# Variants of a minibinder against a Nitrospirales STAS domain protein

The target is a STAS domain-containing protein from Nitrospirales.

Target sequence: MLVRARWENETRILLLSGRFDKSGRVPVETALAAGEGRPCNRVVMDFSRVSSMDSAGIGRLLLLYHSLRRKGVALTVINPKPSVEGLLHLASLANIIPITQEKPEVRSVA

Starting binder: MTLVEQLMAKYQALQAAMDADDVPGVHEAANEMIRLAREIRRVSPPEDVRYAESLMWAAYEMLERFLARNGLDAEKEYGGYFN

The predicted pose of the binder on its target:
Amino acid sequence: MLVRARWENETRILLLSGRFDKSGRVPVETALAAGEGRPCNRVVMDFSRVSSMDSAGIGRLLLLYHSLRRKGVALTVINPKPSVEGLLHLASLANIIPITQEKPEVRSVA
Amino acid sequence: MTLVEQLMAKYQALQAAMDADDVPGVHEAANEMIRLAREIRRVSPPEDVRYAESLMWAAYEMLERFLARNGLDAEKEYGGYFN
Repeated sequence: MLVRARWENETRILLLSGRFDKSGRVPVETALAAGEGRPCNRVVMDFSRVSSMDSAGIGRLLLLYHSLRRKGVALTVINPKPSVEGLLHLASLANIIPITQEKPEVRSVA
Repeated sequence: MTLVEQLMAKYQALQAAMDADDVPGVHEAANEMIRLAREIRRVSPPEDVRYAESLMWAAYEMLERFLARNGLDAEKEYGGYFN
């Protein structure tokens, strides 16, 4: 899985590409670490290029949510494909992490 | 550490044991997660209960696949705690 990152004000936007499984931890953590030193109140994970996801990926999202919540940082998932959105609902993540369908963000330098 | 944080730590230990093909370690972490999840249901606020239930769902799905790779049946090993 690959992660491209950008800023929109105090929002850190992550564009994920590929399969989101247990291997998603390192790319996501790397992208968040690269944003340290700038005020952040929200992380948005753009799932529009996520091809598939499994239960280990669900676990990774839950761990990330808790870590961000401890820092007072909100987490939102946007634009999951139907199969991935179905898995997120099956795991009851929609009751924990907001999941929405939004228009693509304006492109910026990664 | 809060009960949720302890559960998260055991989830990570579970995954690490699976990656190492450490079957005894997998069973140890899974049993600790079951203990913690039951305590969370008993004493924790509803939002922590919901979080724990989703994490247990994810843990069971991984555990089922791991046990199948090792010729074991998750229902037989854990007696339906994860139903």

All structures and binding outcomes described here are computed, not measured.

## 1. L55F

The starting design is our first baseline. Its L55, on helix 3, rests against target L62, and this edit makes it aromatic. The L55F mutant is predicted to bind far less avidly than the baseline, so leucine stays. There is no reliable bound pose from which to read new contacts. My guess is that a broad, rigid ring fits poorly in the space leucine occupies.

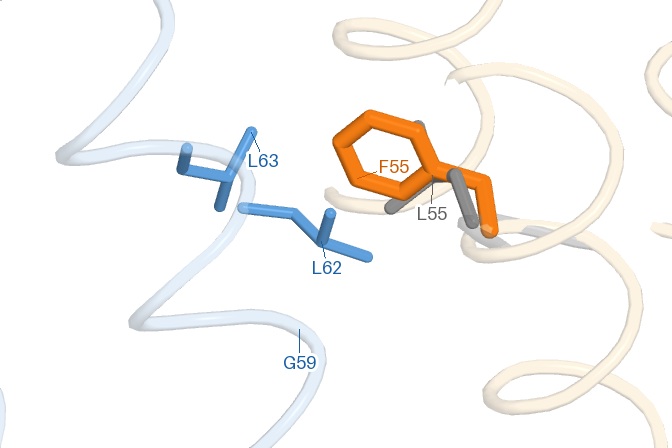
L55F beside target G59, L62 and L63, with the old side chain gray, the new one orange and target residues blue. Dashes in these pictures mark polar contacts in a single prediction; the description keeps to bonds found in a majority of the models.

## 2. W57Y

Binder W57, also on helix 3, lies across target S55, I58, L90 and A91. The computed binding call for W57Y is a loss, and the edit is dropped. Tyrosine still reaches target L90 and A91 but lets go of S55 and I58. The larger indole probably does better because it spans both of these helical stretches of the target.

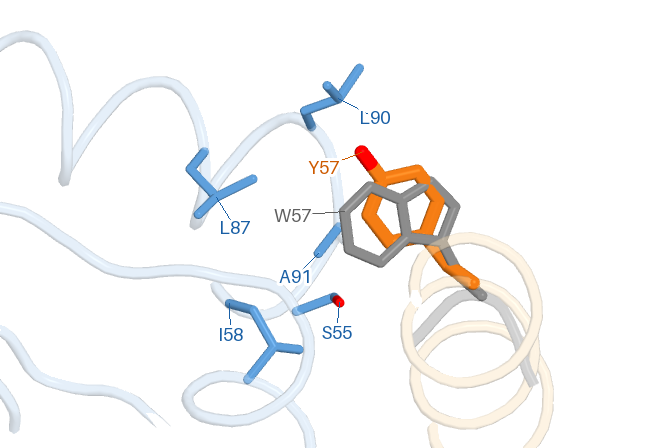
W57Y with target S55, I58, L87, L90 and A91.

## 3. L55K

Back at binder L55, the neighbour of target L62, consider L55K, which is expected to worsen binding greatly. The baseline is unchanged, and the mutant cannot be placed on the target with confidence. Lysine has a long aliphatic stem, but its charged tip would likely be costly to strip of water beside a hydrophobic surface.

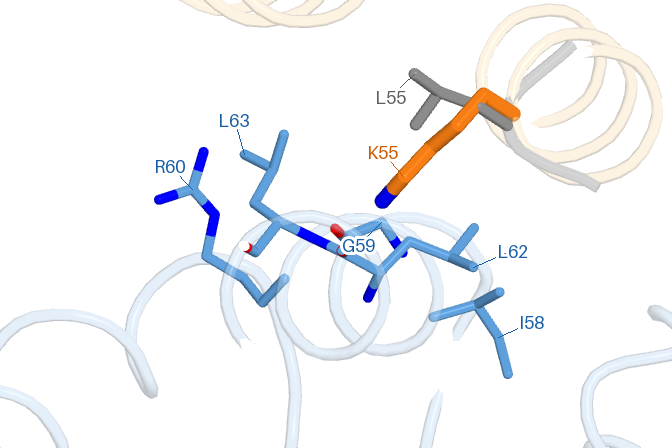
L55K laid onto the baseline pose, with target I58, G59, R60, L62 and L63.

## 4. M8I

On binder helix 1, M8 leans on target L63 and H66. With M8I in place, the modelled binder appears to outbind the baseline by a wide margin, and this mutant becomes the new baseline.

Isoleucine touches the same target residues, while elsewhere binder D48 picks up a salt bridge to target R69. The local contacts alone don't explain so large a gain. One possibility is that isoleucine, with fewer rotatable bonds than methionine, gives up less freedom when it settles against the target.

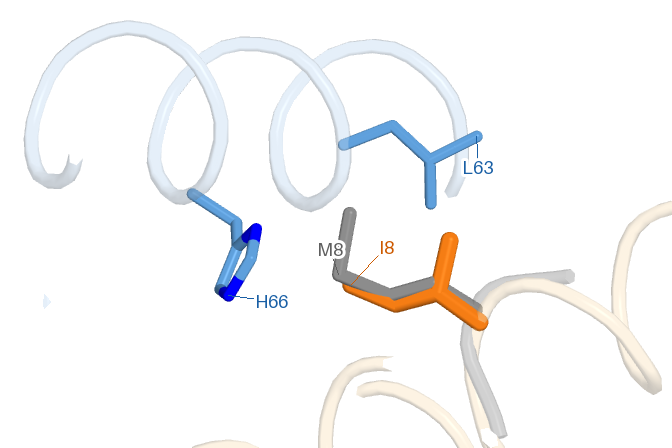
M8I next to target L63 and H66.

## 5. Q12L

A turn further along helix 1, binder Q12 also contacts target L63, and here it trades its amide for a hydrophobic branch. By prediction, the Q12L mutant should bind much less avidly than the baseline, so we keep glutamine. No trustworthy pose emerges. Leucine against leucine sounds reasonable, but this position may lie at a partly solvated rim where a polar tip is more comfortable.

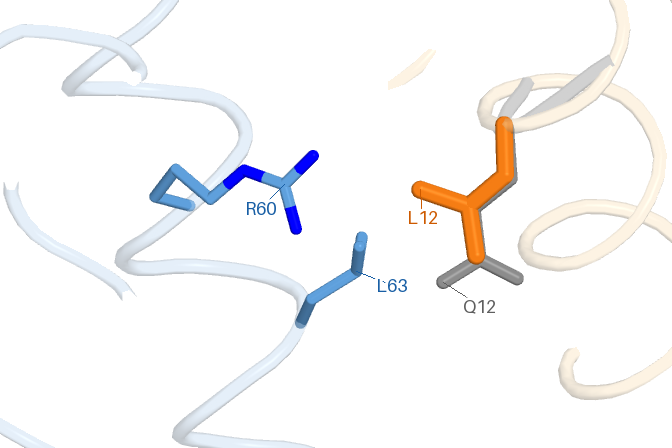
Q12L superimposed on the baseline pose, near target R60 and L63.

## 6. D21N

Binder D21 sits in a loop and makes no persistent contact with the target. The predicted binding call for D21N is essentially no change, and the baseline stands. Asparagine likewise stays clear of the target. The salt bridge from binder D48 to target R69 disappears at no apparent cost, which suggests that it was not the main reason for the gain with M8I.

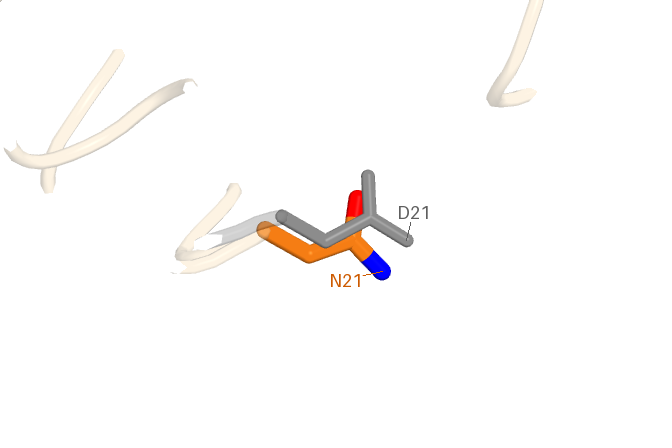
D21N, with no target residue near enough to draw.

## 7. A58W

The methyl group of binder A58, on helix 3, meets target I58. Consider A58W, which in the model worsens binding sharply and is set aside.

Tryptophan reaches target S55, I58, L87, L90 and A91, but its neighbours pay for this: binder W57 loses target I58, and binder E61 loses target S55. I read that as crowding where the helix needs to lie close. A side chain can gain contacts while the interface as a whole suffers.

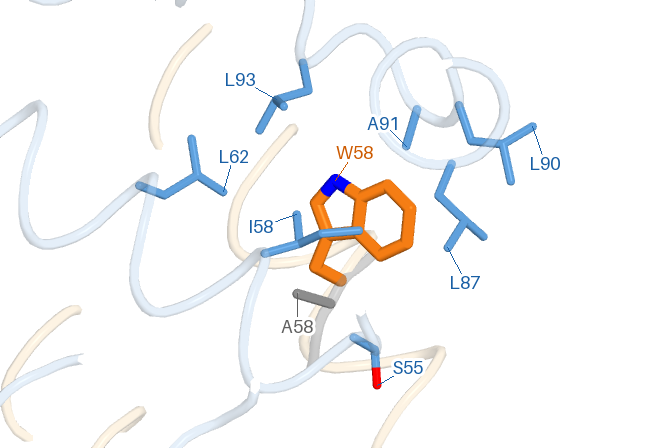
A58W among target S55, I58, L62, L87, L90, A91 and L93.

## 8. L55A

This edit trims binder L55, which abuts target L62, to a methyl group. With L55A in place, the binder is predicted to fall far short of the baseline, which keeps its leucine. Again there is no dependable pose. Since aromatic, charged and small replacements all fare badly, the site seems to need both the hydrophobicity and the approximate shape of leucine.

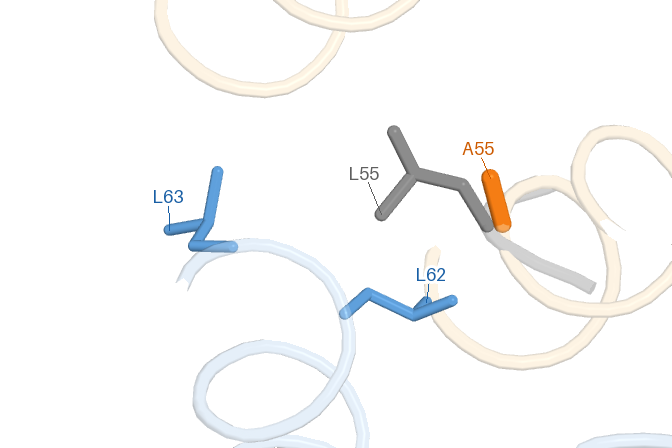
L55A opposite target L62 and L63.

## 9. A58Q

Here binder A58, tucked against target I58, becomes longer and polar. The A58Q mutant is expected to bind far less avidly than the baseline and is not carried forward. Its position on the target is uncertain. Glutamine and tryptophan differ greatly in chemistry, yet both are much larger than alanine, so lack of room is the simplest shared explanation.

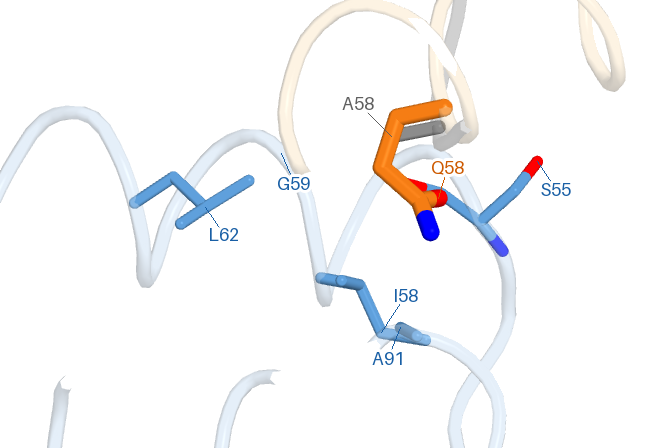
A58Q with target S55, I58, G59, L62 and A91.

## 10. Q12F

We return to binder Q12, beside target L63, with an aromatic ring. The modelled binding call for Q12F is a large loss, so glutamine remains. Phenylalanine keeps the contact with target L63, but binder D48 no longer pairs with target R69, and binder W57 comes off target I58. These distant changes suggest a shift in how the binder sits. As with leucine, a hydrophobic group seems a poor substitute for the amide.

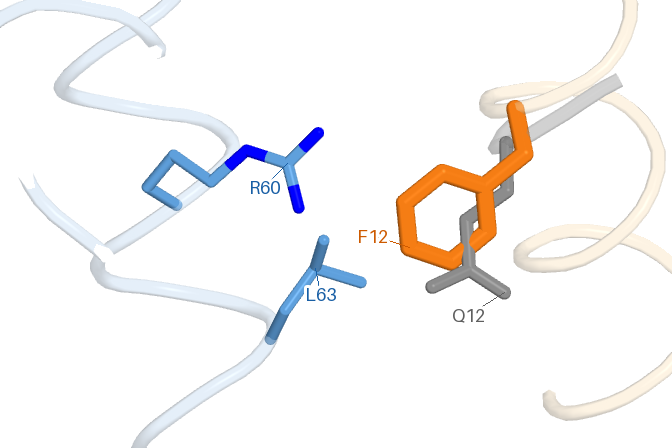
Q12F near target R60 and L63.

## 11. M62Q

In the baseline, binder M62 on helix 3 touches target A56. Consider M62Q, which is predicted to improve binding; it joins M8I in the new baseline.

Glutamine lies against target S55 and A56 and forms a hydrogen bond to the S55 backbone. It has roughly the reach of methionine but ends in an amide. That probably suits this patch, where small target side chains leave the polar main chain accessible.

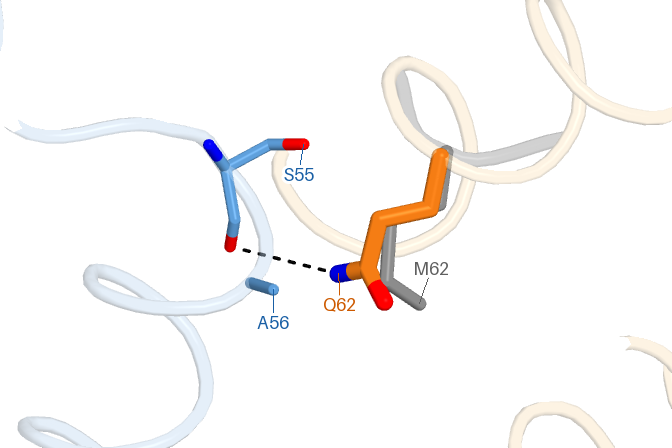
M62Q alongside target S55 and A56.

## 12. E61R

Next door on helix 3, binder E61 rests on target S55, and this edit reverses its charge. With E61R in place, the modelled binder appears roughly to match the baseline, so glutamate is retained. Arginine rests on the same serine. The contact presumably depends on the methylene stem that both residues offer, with the sign of the charge mattering little.

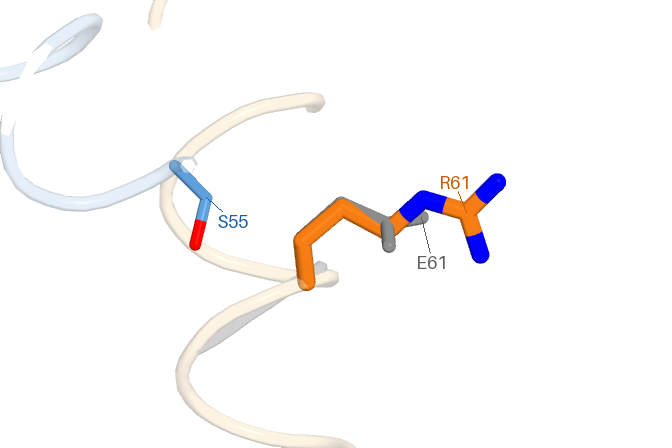
E61R beside target S55.

## 13. S54L

Binder S54, on helix 3, touches target L62 and hydrogen-bonds to the backbone of target A91. The S54L mutant is computed to bind less avidly than the baseline, and serine stays. Leucine contacts target L62, S92 and I96, but the hydrogen bond is gone and binder W57 parts from target L90. The extra hydrophobic surface apparently cannot make up for a lost polar anchor and a disturbed neighbour.

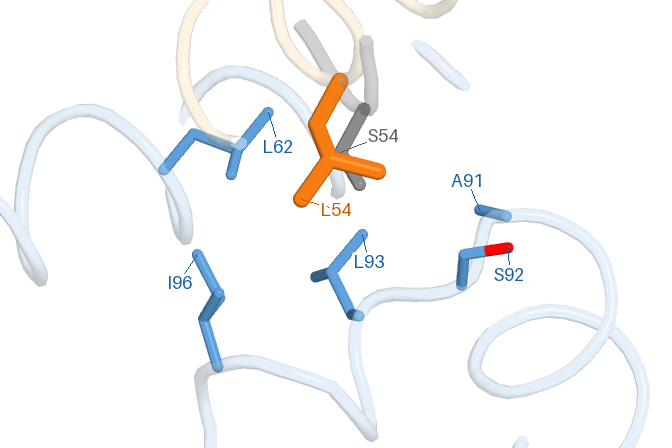
S54L with target L62, A91, S92, L93 and I96.

## 14. E5W

Near the start of helix 1, binder E5 only grazes target H66 and R70. The predicted binding call for E5W is a heavy loss, and the edit is discarded. No convincing pose is found, and the faint original contacts hardly explain the size of the effect. The indole may be too bulky here, or a negative charge may be useful near the target's histidine and arginine.

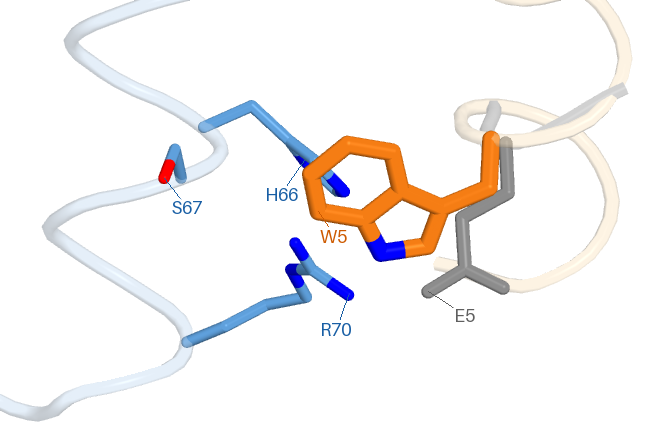
E5W overlaid on the baseline pose, with target H66, S67 and R70.

## 15. Q62I

Binder Q62 sits against target S55 and A56, hydrogen-bonded to the serine's backbone. Consider Q62I, which is expected to worsen binding, leaving the baseline as it is. Isoleucine still touches both target residues, but its side chain cannot form the hydrogen bond. Together with the methionine comparison, this points to the amide as the likely source of glutamine's advantage.

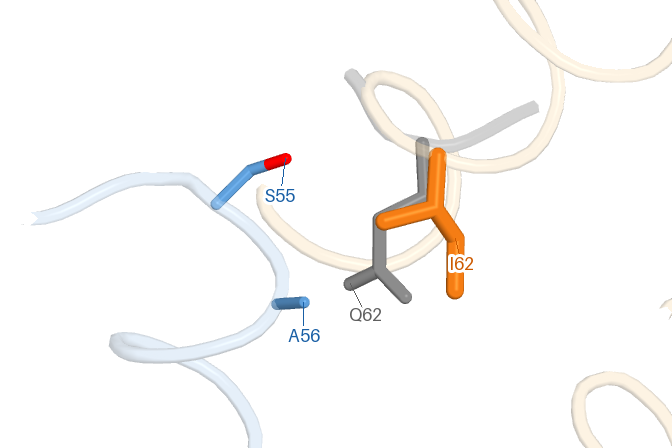
Q62I against target S55 and A56.

## 16. Q62Y

The same binder glutamine, with its bond to the target S55 backbone and its contact with target A56, now becomes tyrosine. With Q62Y in place, the binder is predicted to underperform the baseline severely, so Q62 is kept.

Y62 touches target A56 and hydrogen-bonds to target S55 through its own backbone, but no longer nestles against that serine. A long, rigid ring probably cannot put its polar group where the amide sat, and its bulk may add to the penalty.

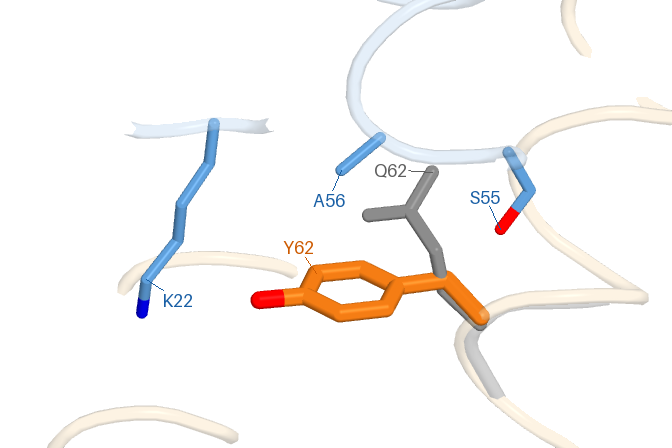
Q62Y with target K22, S55 and A56.

## 17. E5D

Binder E5, in glancing contact with target H66 and R70, is shortened by a methylene while keeping its charge. In the model, the E5D mutant should bind about as the baseline does, and it is not adopted. Aspartate forms a hydrogen bond to target H66 without evident benefit. Either acid seems acceptable, although this does not tell us whether tryptophan's problem was its bulk or its lack of charge.

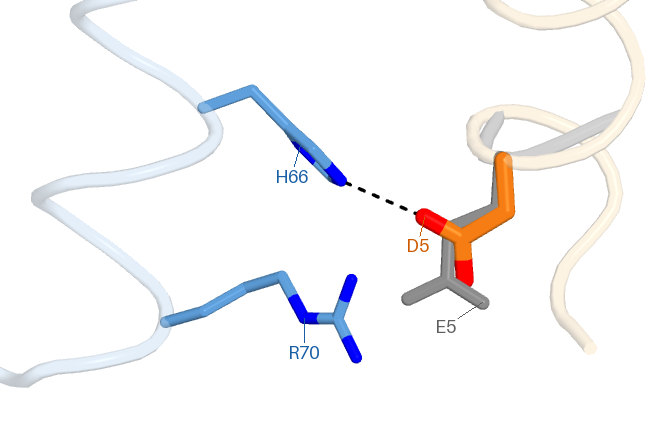
E5D near target H66 and R70.

## 18. E75D

Binder E75 lies on helix 4 and has no lasting contact with the target. The computed binding call for E75D is no appreciable change, so the baseline carries on. Aspartate finds no steady partner on the target either, which fits a conservative swap away from the interface.

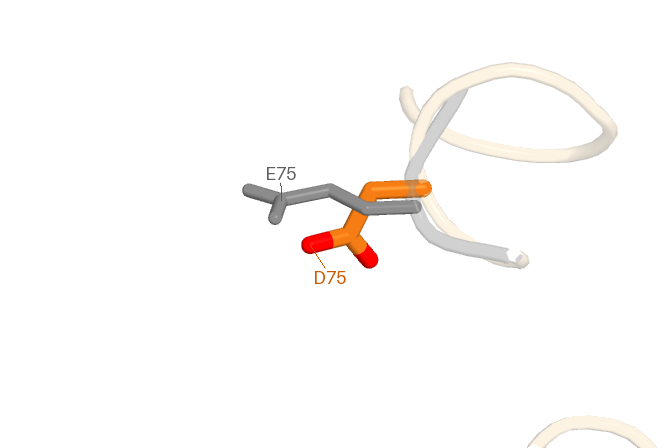
E75D, with no target residue within drawing distance.

## 19. E47F

On helix 3, binder E47 lies along target R69 and forms a salt bridge with it. Consider E47F, which is predicted to leave binding about where it is; the baseline keeps glutamate. Phenylalanine gives up the ion pair and settles against target Y65, R69 and I96. The new packing plausibly offsets the lost charge interaction, so quite different chemistries can serve here.

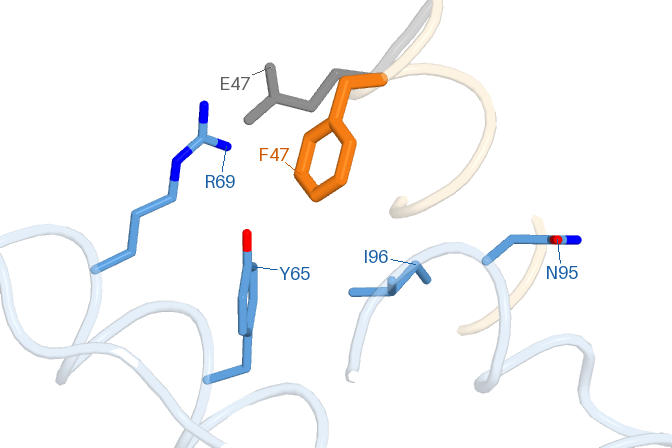
E47F with target Y65, R69, N95 and I96.

## The resulting design

The best design of the series is M8I+M62Q, which is predicted to bind far better than the start and has a confidently modelled interface.

Final binder: MTLVEQLIAKYQALQAAMDADDVPGVHEAANEMIRLAREIRRVSPPEDVRYAESLMWAAYEQLERFLARNGLDAEKEYGGYFN

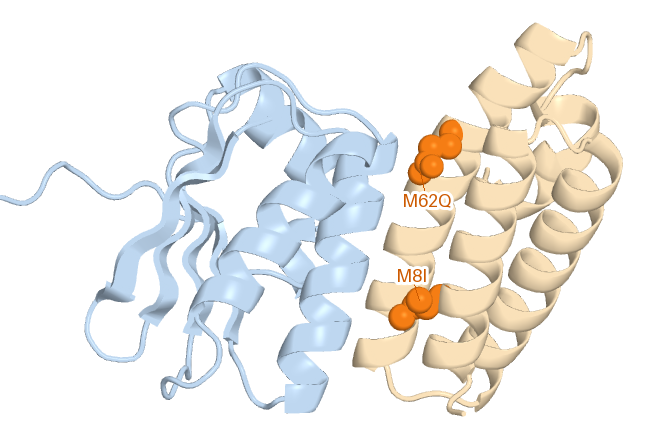
The whole final complex, with the target pale blue, the binder pale orange and the side chains changed by M8I+M62Q as orange spheres.

## What this target wants from a binder

The predictions favor closely fitted hydrophobic side chains, presented by binder helices 1 and 3. That means isoleucine at binder position 8 against target L63 and H66, leucine at 55 against target L62, a small alanine at 58 against target I58, and tryptophan at 57, which in the final model covers target L87, L90 and A91.

They also favor polar side chains that reach the target's main chain: serine at binder position 54 for target A91, and glutamine at 62 for target S55. Glutamine is preferred at binder position 12 too, even though its partner is target L63. Binder Y51 hydrogen-bonds to the target L62 backbone and contacts target Y65 and H66, and binder D19 pairs with target K22, but neither was varied, so their importance is untested.

There is latitude at binder positions 47 and 61, for either acid at 5, and for conservative swaps at 21 and 75. The predictions argue against enlarging binder A58, replacing L55, shrinking W57 to tyrosine, putting tryptophan at 5, or trading the polar residues at 12, 54 and 62 for hydrophobic or aromatic ones.